The target is a winged helix-turn-helix transcriptional regulator from an unclassified Candidatus Naiadarchaeales archaeon, possibly just one domain of it. Its binding site spans a helical surface and a neighbouring loop.

Target sequence: MKASELLEIIGDKYSAEILRVLHRRELNAIDIIRNTKIPPGVVYRKIHTLKNAGLIEIAGRPLTSANKRIWVFKSTIKASHIYYDGAKLKITIEKISGQKLSFED

Starting binder, a 94-residue minibinder: DAFVPLDGDEALVLHYDKDKKEFEVYIHLPGEFFKITDAKNAKEAKVNLKADGEKYTLVFKNDGNTITLILTDEKGNKITSTFTLDDDGKLTLQ

In silico complex, binder last:
């Protein structure tokens, strides 16, 4: 993945809002919709993008009071650092796990 | 985006990328998330999926004005969703 592609993902207003609410607590898709007021289809599509990029992950599949198992998500991000000097774009992601990833274009 | 809620947190999402003039289908099933790109410019596409040990078939049909998604499980149960694409690239569930 290019650093510019990661920047577009993090810079997307809906993806940023989803990441913001997941930073505070683990949520399922329905609760993400309730807490963000983002259209449901967009939430589901952005969840796929964020999970595929490794910025969120499955926290679990608890049993609800209606005896249904649902997906619960959590953020993987502890911090990110963006460097741009007009020529070089570098993004470093520090995950909550302690893993550090670096992307440079 | 056109959104079809299923059981629980399961869902189908049909997205039309107006710039690329391509369709994307997102499917949330038990145990797995899918993005299907086989339907990009196709009039019809059939995709076999597996989630949590169960097999599903997704059929995508594009009749120019009408898009149909058919999700079939192993037992033969089907969920059919039909959408209209307008000139502005907006999808509406029928």
């Amino acid at each position: 993945m290019k650093a510019s592609e990661l920047l577009e993902i993090i810079g997307d207003k809906y993806s940023a809002e989803i990441l913001r609410v997941l930073h505070r607590r683990e949520l399922n898709a329905i609760d993400i919709i309730r807490n963000t007021k983002i259209p449901p289809g967009v939430v589901y599509r952005k969840i796929h993008t964020l999970k595929n990029a490794g910025l969120i992950e499955i926290a679990g599949r608890p049993l609800t009071s209606a005896n249904k198992r649902i997906w619960v998500f959590k953020s993987t991000i502890k911090a990110s650092h963006i460097y741009y000097d007009g020529a070089k774009l570098k993004i470093t992601i520090e995950k909550i796990s302690g893993q550090k990833l670096s992307f440079e274009d | 985006d056109a959104f079809v809620p299923l059981d629980g947190d399961e869902a189908l999402v049909l997205h039309y990328d107006k710039d690329k003039k391509e369709f994307e289908v997102y499917i949330h099933l038990p145990g797995e998330f899918f993005k299907i790109t086989d339907a990009k410019n196709a009039k019809e596409a059939k995709v076999n999926l597996k989630a949590d040990g169960e097999k599903y078939t997704l059929v995508f049909k594009n009749d120019g004005n009408t898009i149909t998604l058919i999700l079939t499980d192993e037992k033969g149960n089907k969920i059919t969703s039909t959408f209209t694409l307008d000139d502005d690239g907006k999808l509406t569930l029928q």

The binder lays its strands across target P40, G41, Y44, R45 and H48, and also reaches target R61, K68, I70 and W71. All structures and binding outcomes here are computed, not measured. Mutated residues always belong to the binder and the residues they touch to the target. Each variant is built on the current lead, the best design so far.

## Y26D and E32L

Y26, on strand 3, rests against R45 and H48, while E32, on strand 4, grazes W71. Does a variant with Y26D and E32L match, exceed or fall short of the starting binder?

It falls far short in predicted binding and finds no reliable pose. Losing the tyrosine ring may matter, but the two effects cannot be separated.

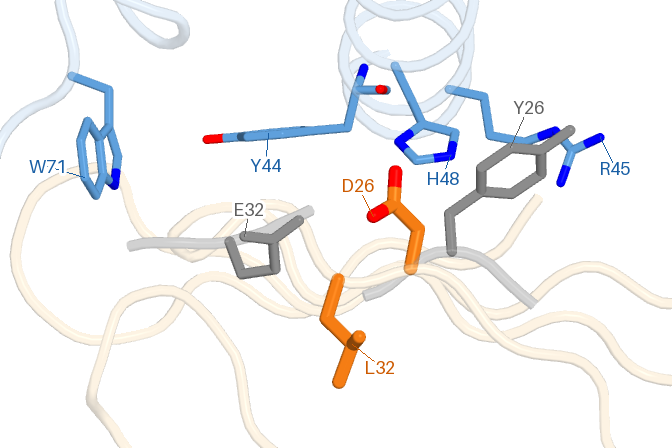
Y26D and E32L near target Y44, R45, H48 and W71, with old side chains gray, new ones orange and target residues blue. The close-ups each come from a single predicted structure, whose polar contacts are dashed; the text counts only contacts that most of the models share.

## F33M

F33, on strand 4, lies against I47, H48 and W71. Were the binder to carry F33M, how would it fare?

It is predicted to bind better and becomes the current lead. Methionine touches K51, W71 and F73, and binder H28 gains a hydrogen bond to the target's Y44 backbone. A flexible hydrophobic chain may settle differently into this patch.

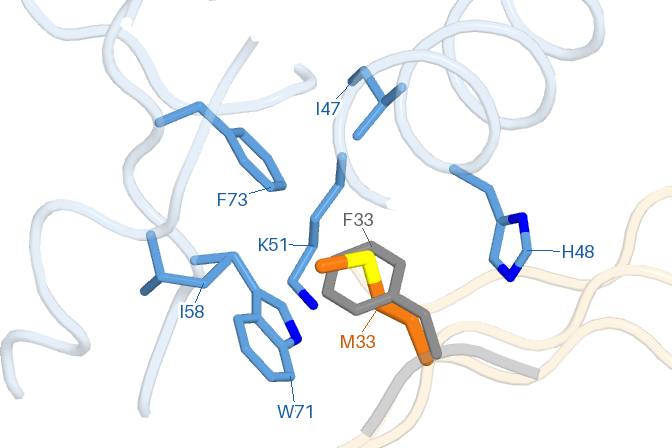
F33M beside target I47, H48, K51, W71 and F73.

## F3Q

F3, on strand 1, covers P40, G41 and Y44. Will the target be bound less tightly after F3Q?

Yes, far less tightly, the prediction says. Glutamine keeps P40 and G41 but loses Y44, and the binder's links to target R61 and the W71 backbone break. This flat patch probably suits a nonpolar ring better than an amide.

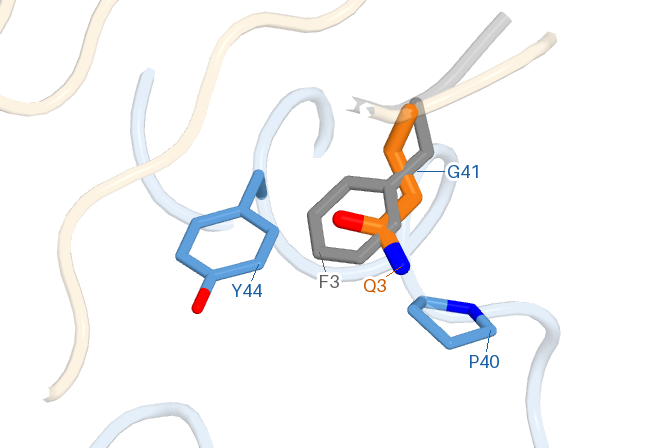
F3Q beside target P40, G41 and Y44.

## Y26W, F34L and D52S

Y26 contacts R45 and H48, F34 on strand 4 brushes H48, and loop residue D52 forms a salt bridge with R61. Does binding survive Y26W, F34L and D52S intact?

No, predicted binding weakens greatly and the pose becomes uncertain. A bulkier ring or the missing charge could be responsible, though neither is tested alone.

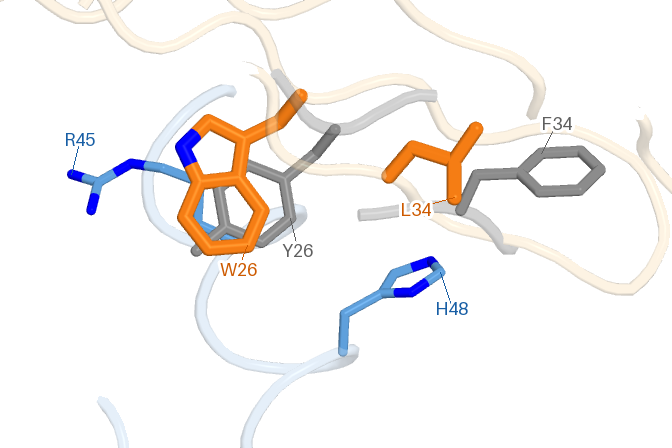
Y26W and F34L near target R45 and H48.

## G31V, F34Y and K35H

Loop residue G31 skims R61 and W71, F34 skims H48, and K35 on strand 4 leans on H48. What would you expect from G31V, F34Y and K35H?

Expect weaker binding. The new residues keep the same contacts, but binder H28 loses its hydrogen bond to target Y44. The contacts single out no culprit.

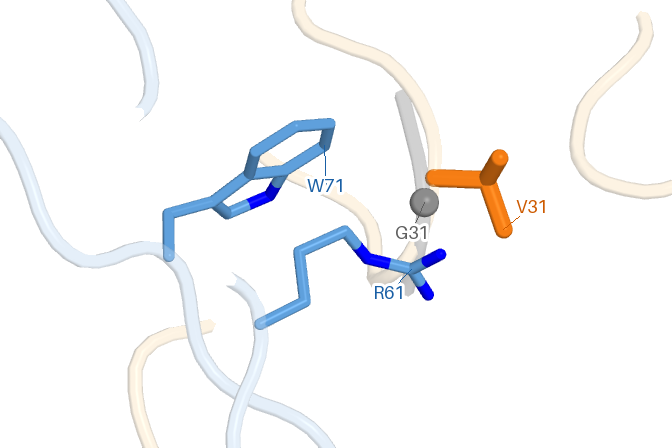
G31V near target R61 and W71.

## H28K and F34H

H28, on strand 3, touches Y44 and hydrogen-bonds to its backbone, while F34 grazes H48. Do H28K and F34H maintain, raise or lower binding?

They raise predicted binding, making this the current lead. K28 gives up the hydrogen bond but touches both Y44 and W71, while H34 stays marginal. Binder M33 trades target K51 and F73 for H48, and binder D1 bonds to the target's V42 backbone. Lysine's long chain may suit the two aromatic rings, though its contribution is not isolated.

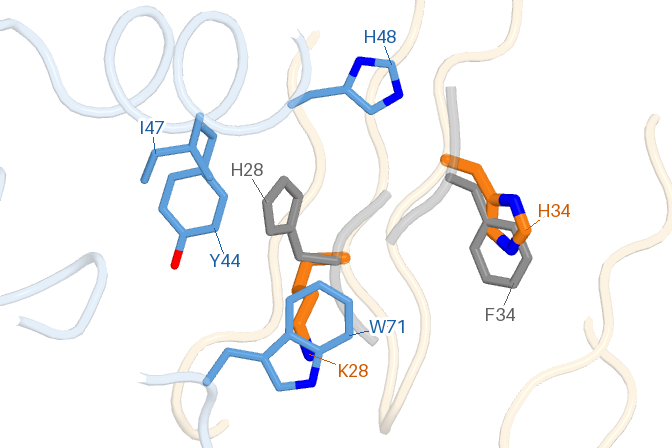
H28K and F34H near target Y44, H48 and W71.

## E24D

E24, on strand 3, has no lasting contact with the target. How would a binder carrying E24D fare?

Far worse, according to the prediction, with no dependable pose. Contacts do not explain this, although aspartate is generally less suited to strands than glutamate.

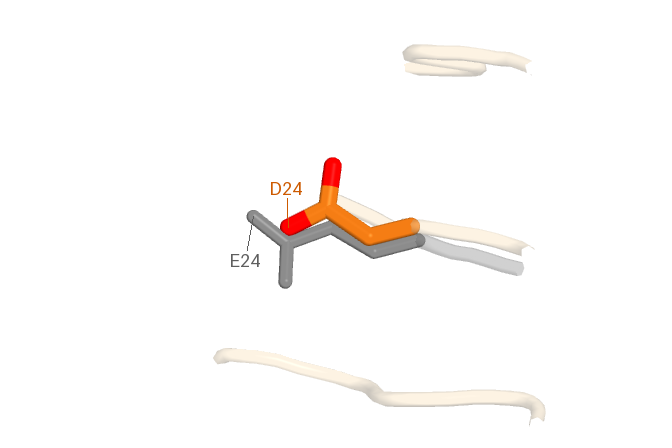
E24D laid onto the earlier design's pose, with no target residue close enough to draw.

## F3Y

F3 still covers P40, G41 and Y44. Will F3Y loosen the binder's hold?

Yes, the modelled hold is much looser and no clear pose emerges. Tyrosine adds only a hydroxyl, so the patch may have little tolerance for extra size or polarity.

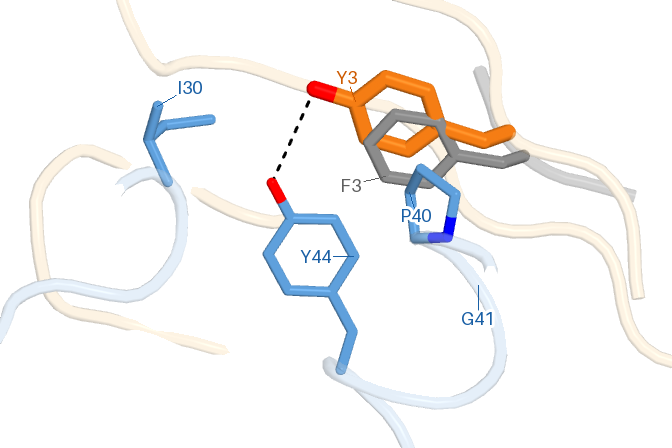
F3Y near target I30, P40, G41 and Y44.

## D7L and A11K

D7, on strand 1, forms a salt bridge with K68, and A11, on strand 2, sits against Y44. Does binding come through D7L and A11K intact?

No, computed binding drops sharply, without a trustworthy pose. Removing the acid or crowding Y44 could each account for it.

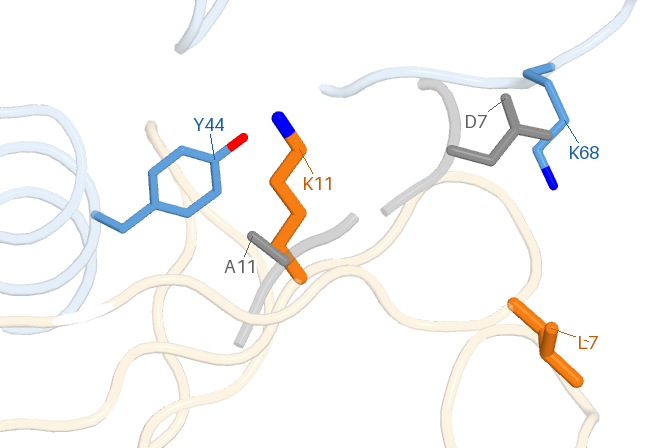
D7L and A11K laid onto the earlier design's pose, near target Y44 and K68.

## E32K

E32 makes only glancing contact with W71. What would you expect from E32K?

Expect much weaker binding, with no settled pose. So light a contact explains little. Both variants lacking E32 fare poorly, so its negative charge may suit this lysine- and arginine-rich surface.

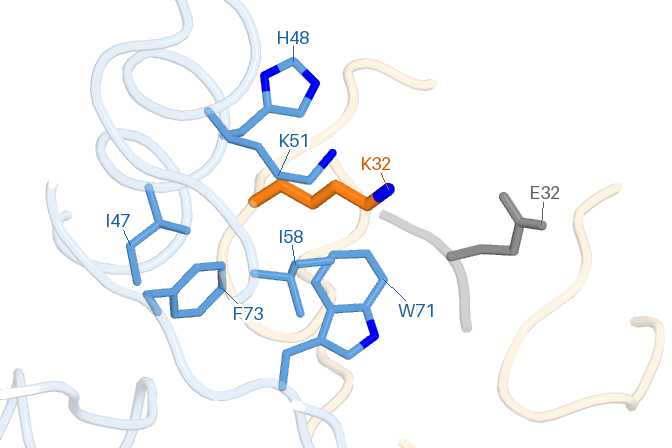
E32K laid onto the earlier design's pose, near target H48, K51 and W71.

## F3L, D7L and H34N

F3 covers P40, G41 and Y44, D7 pairs with K68, and H34 brushes H48. With F3L, D7L and H34N, does the variant equal, beat or trail the current lead?

It trails far behind in predicted binding and cannot be placed reliably. The losses of ring and salt bridge echo earlier setbacks, but blame cannot be divided.

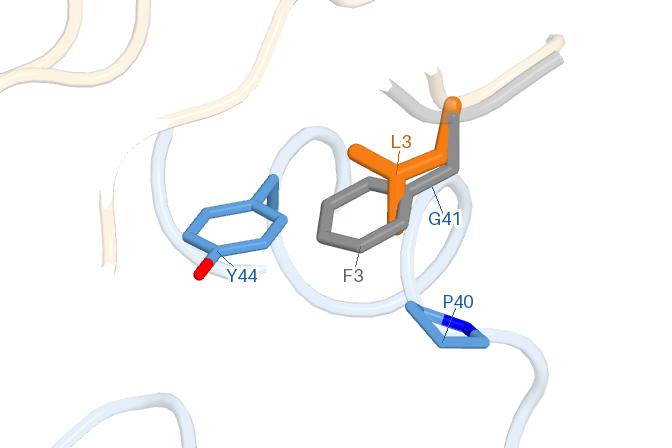
F3L beside target P40, G41 and Y44.

## A11L

A11 rests its methyl group on Y44. Were the binder to carry A11L, how would it do?

It is predicted to do far worse, with no convincing pose. Together with the A11K variant, this suggests that only a small side chain fits here.

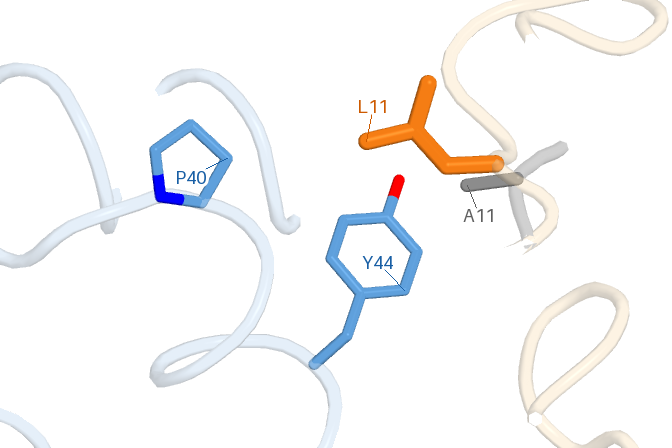
A11L near target P40 and Y44.

## M33F, D38I and I79V

M33 now contacts Y44, I47, H48 and W71. D38 on strand 4 and I79 on strand 8 make no steady target contact. Is the target held less tightly after M33F, D38I and I79V?

No, it is held more tightly in the prediction, and this becomes the current lead. The restored F33 touches Y44, H48 and W71, while I38 and V79 stay off the interface. The ring may suit its aromatic neighbours, or the strand-friendly I38 may steady the fold; no mutation can claim the gain alone.

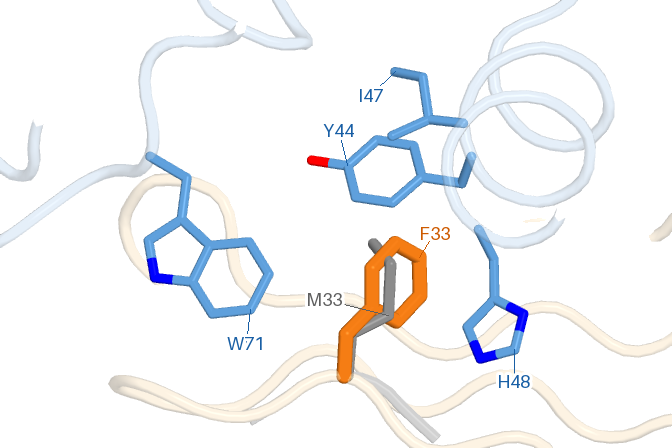
M33F among target Y44, I47, H48 and W71.

## E10S and P30Q

E10, on strand 2, forms a salt bridge with K68, and loop residue P30 grazes R61. Does binding withstand E10S and P30Q?

No, modelled binding weakens greatly. S10 loses steady contact, Q30 just reaches W71, and binder F33 slips off target Y44 and W71. The lost charge pair or a looser loop may be at fault.

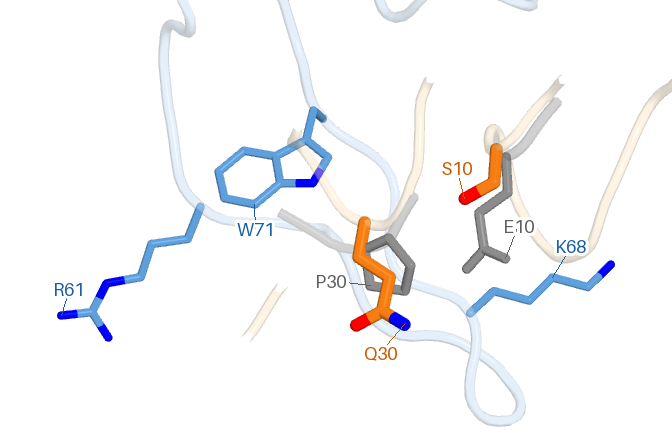
P30Q and E10S near target R61, K68 and W71.

## H34F

H34 only brushes H48. What would you expect from H34F?

Expect stronger binding; this variant becomes the current lead. The restored phenylalanine touches H48 just as lightly, so contacts do not explain the gain. It may stabilize the binder's own sheet.

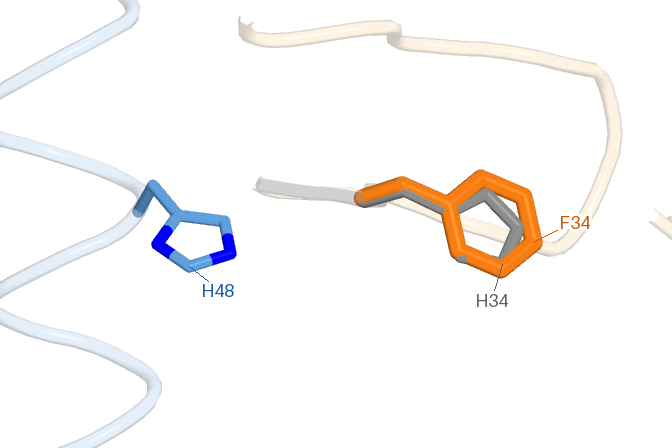
H34F near target H48.

## D9K and F33D

Loop residue D9 touches I70 and hydrogen-bonds to the W71 backbone, while its own backbone bonds to Y44. F33 lies against Y44, H48 and W71. Do D9K and F33D preserve, improve or reduce binding?

They greatly reduce predicted binding, leaving no credible pose. Reversing one charge and placing another among aromatic rings could both be costly.

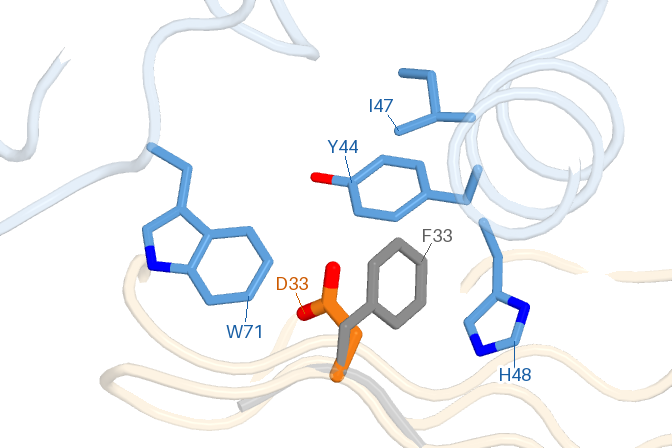
D9K and F33D laid onto the earlier design's pose, near target Y44, H48 and W71.

## D9Q

D9 retains its contacts with Y44, I70 and W71. How would the binder fare with D9Q alone?

Far worse, by prediction. Glutamine keeps Y44 and I70 and reaches N28, A29 and I30, but loses the bond to W71. Aspartate's short, charged side chain probably fits that backbone better, and additional contacts do not compensate.

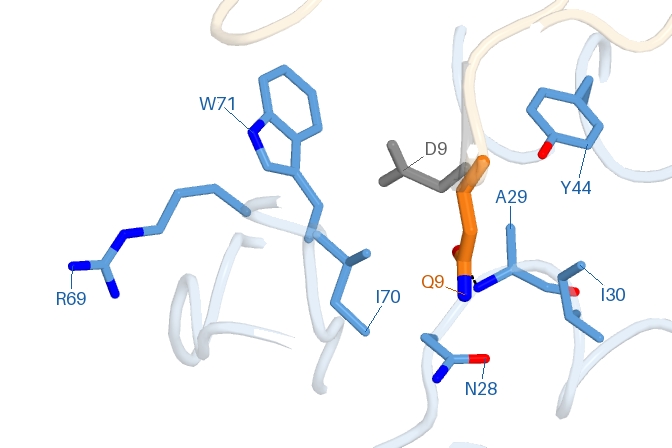
D9Q near target N28, A29, I30, Y44, I70 and W71.

## What the target wants

The best design is the H34F variant, predicted to bind far better than the start and with a confident interface. Since positions 33 and 34 have reverted, it differs only by H28K, D38I and I79V.

Final binder: DAFVPLDGDEALVLHYDKDKKEFEVYIKLPGEFFKITIAKNAKEAKVNLKADGEKYTLVFKNDGNTITLILTDEKGNKVTSTFTLDDDGKLTLQ

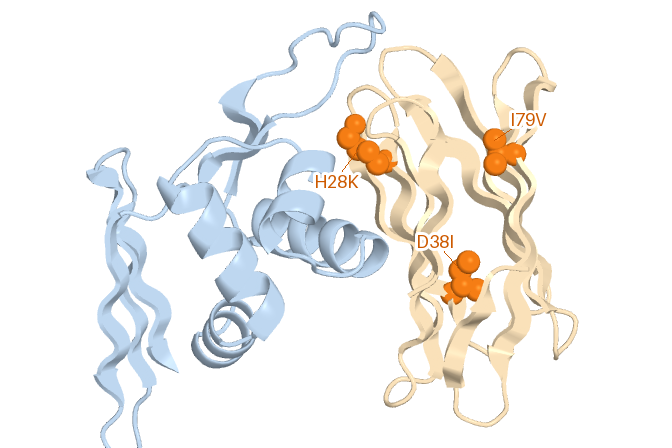
The final complex, with the target pale blue, the binder pale orange and side chains that differ from the start as orange spheres.

The predictions favor a binder that surrounds target Y44: phenylalanine at 3, a small alanine at 11, and aspartate at 9 to reach the target's W71 backbone. Position 33 appears to need a large hydrophobic residue, phenylalanine or methionine, against target W71. Binder K28 beside it and Y26 over target R45 and H48 also feature, though neither is tested alone. Binder V13, H15 and K35 complete the packing.

Around this core, the predictions favor acids at binder 1, 7, 10 and 52 facing target R45, K68 and R61, although the evidence comes from combined mutations or, for D1, contacts alone. They also favor keeping binder E24, E32 and F34 despite little or no contact. The changes they argue against are polar groups at 3, bulk at 11, a longer side chain at 9, and the removal or reversal of negative charge near this basic surface.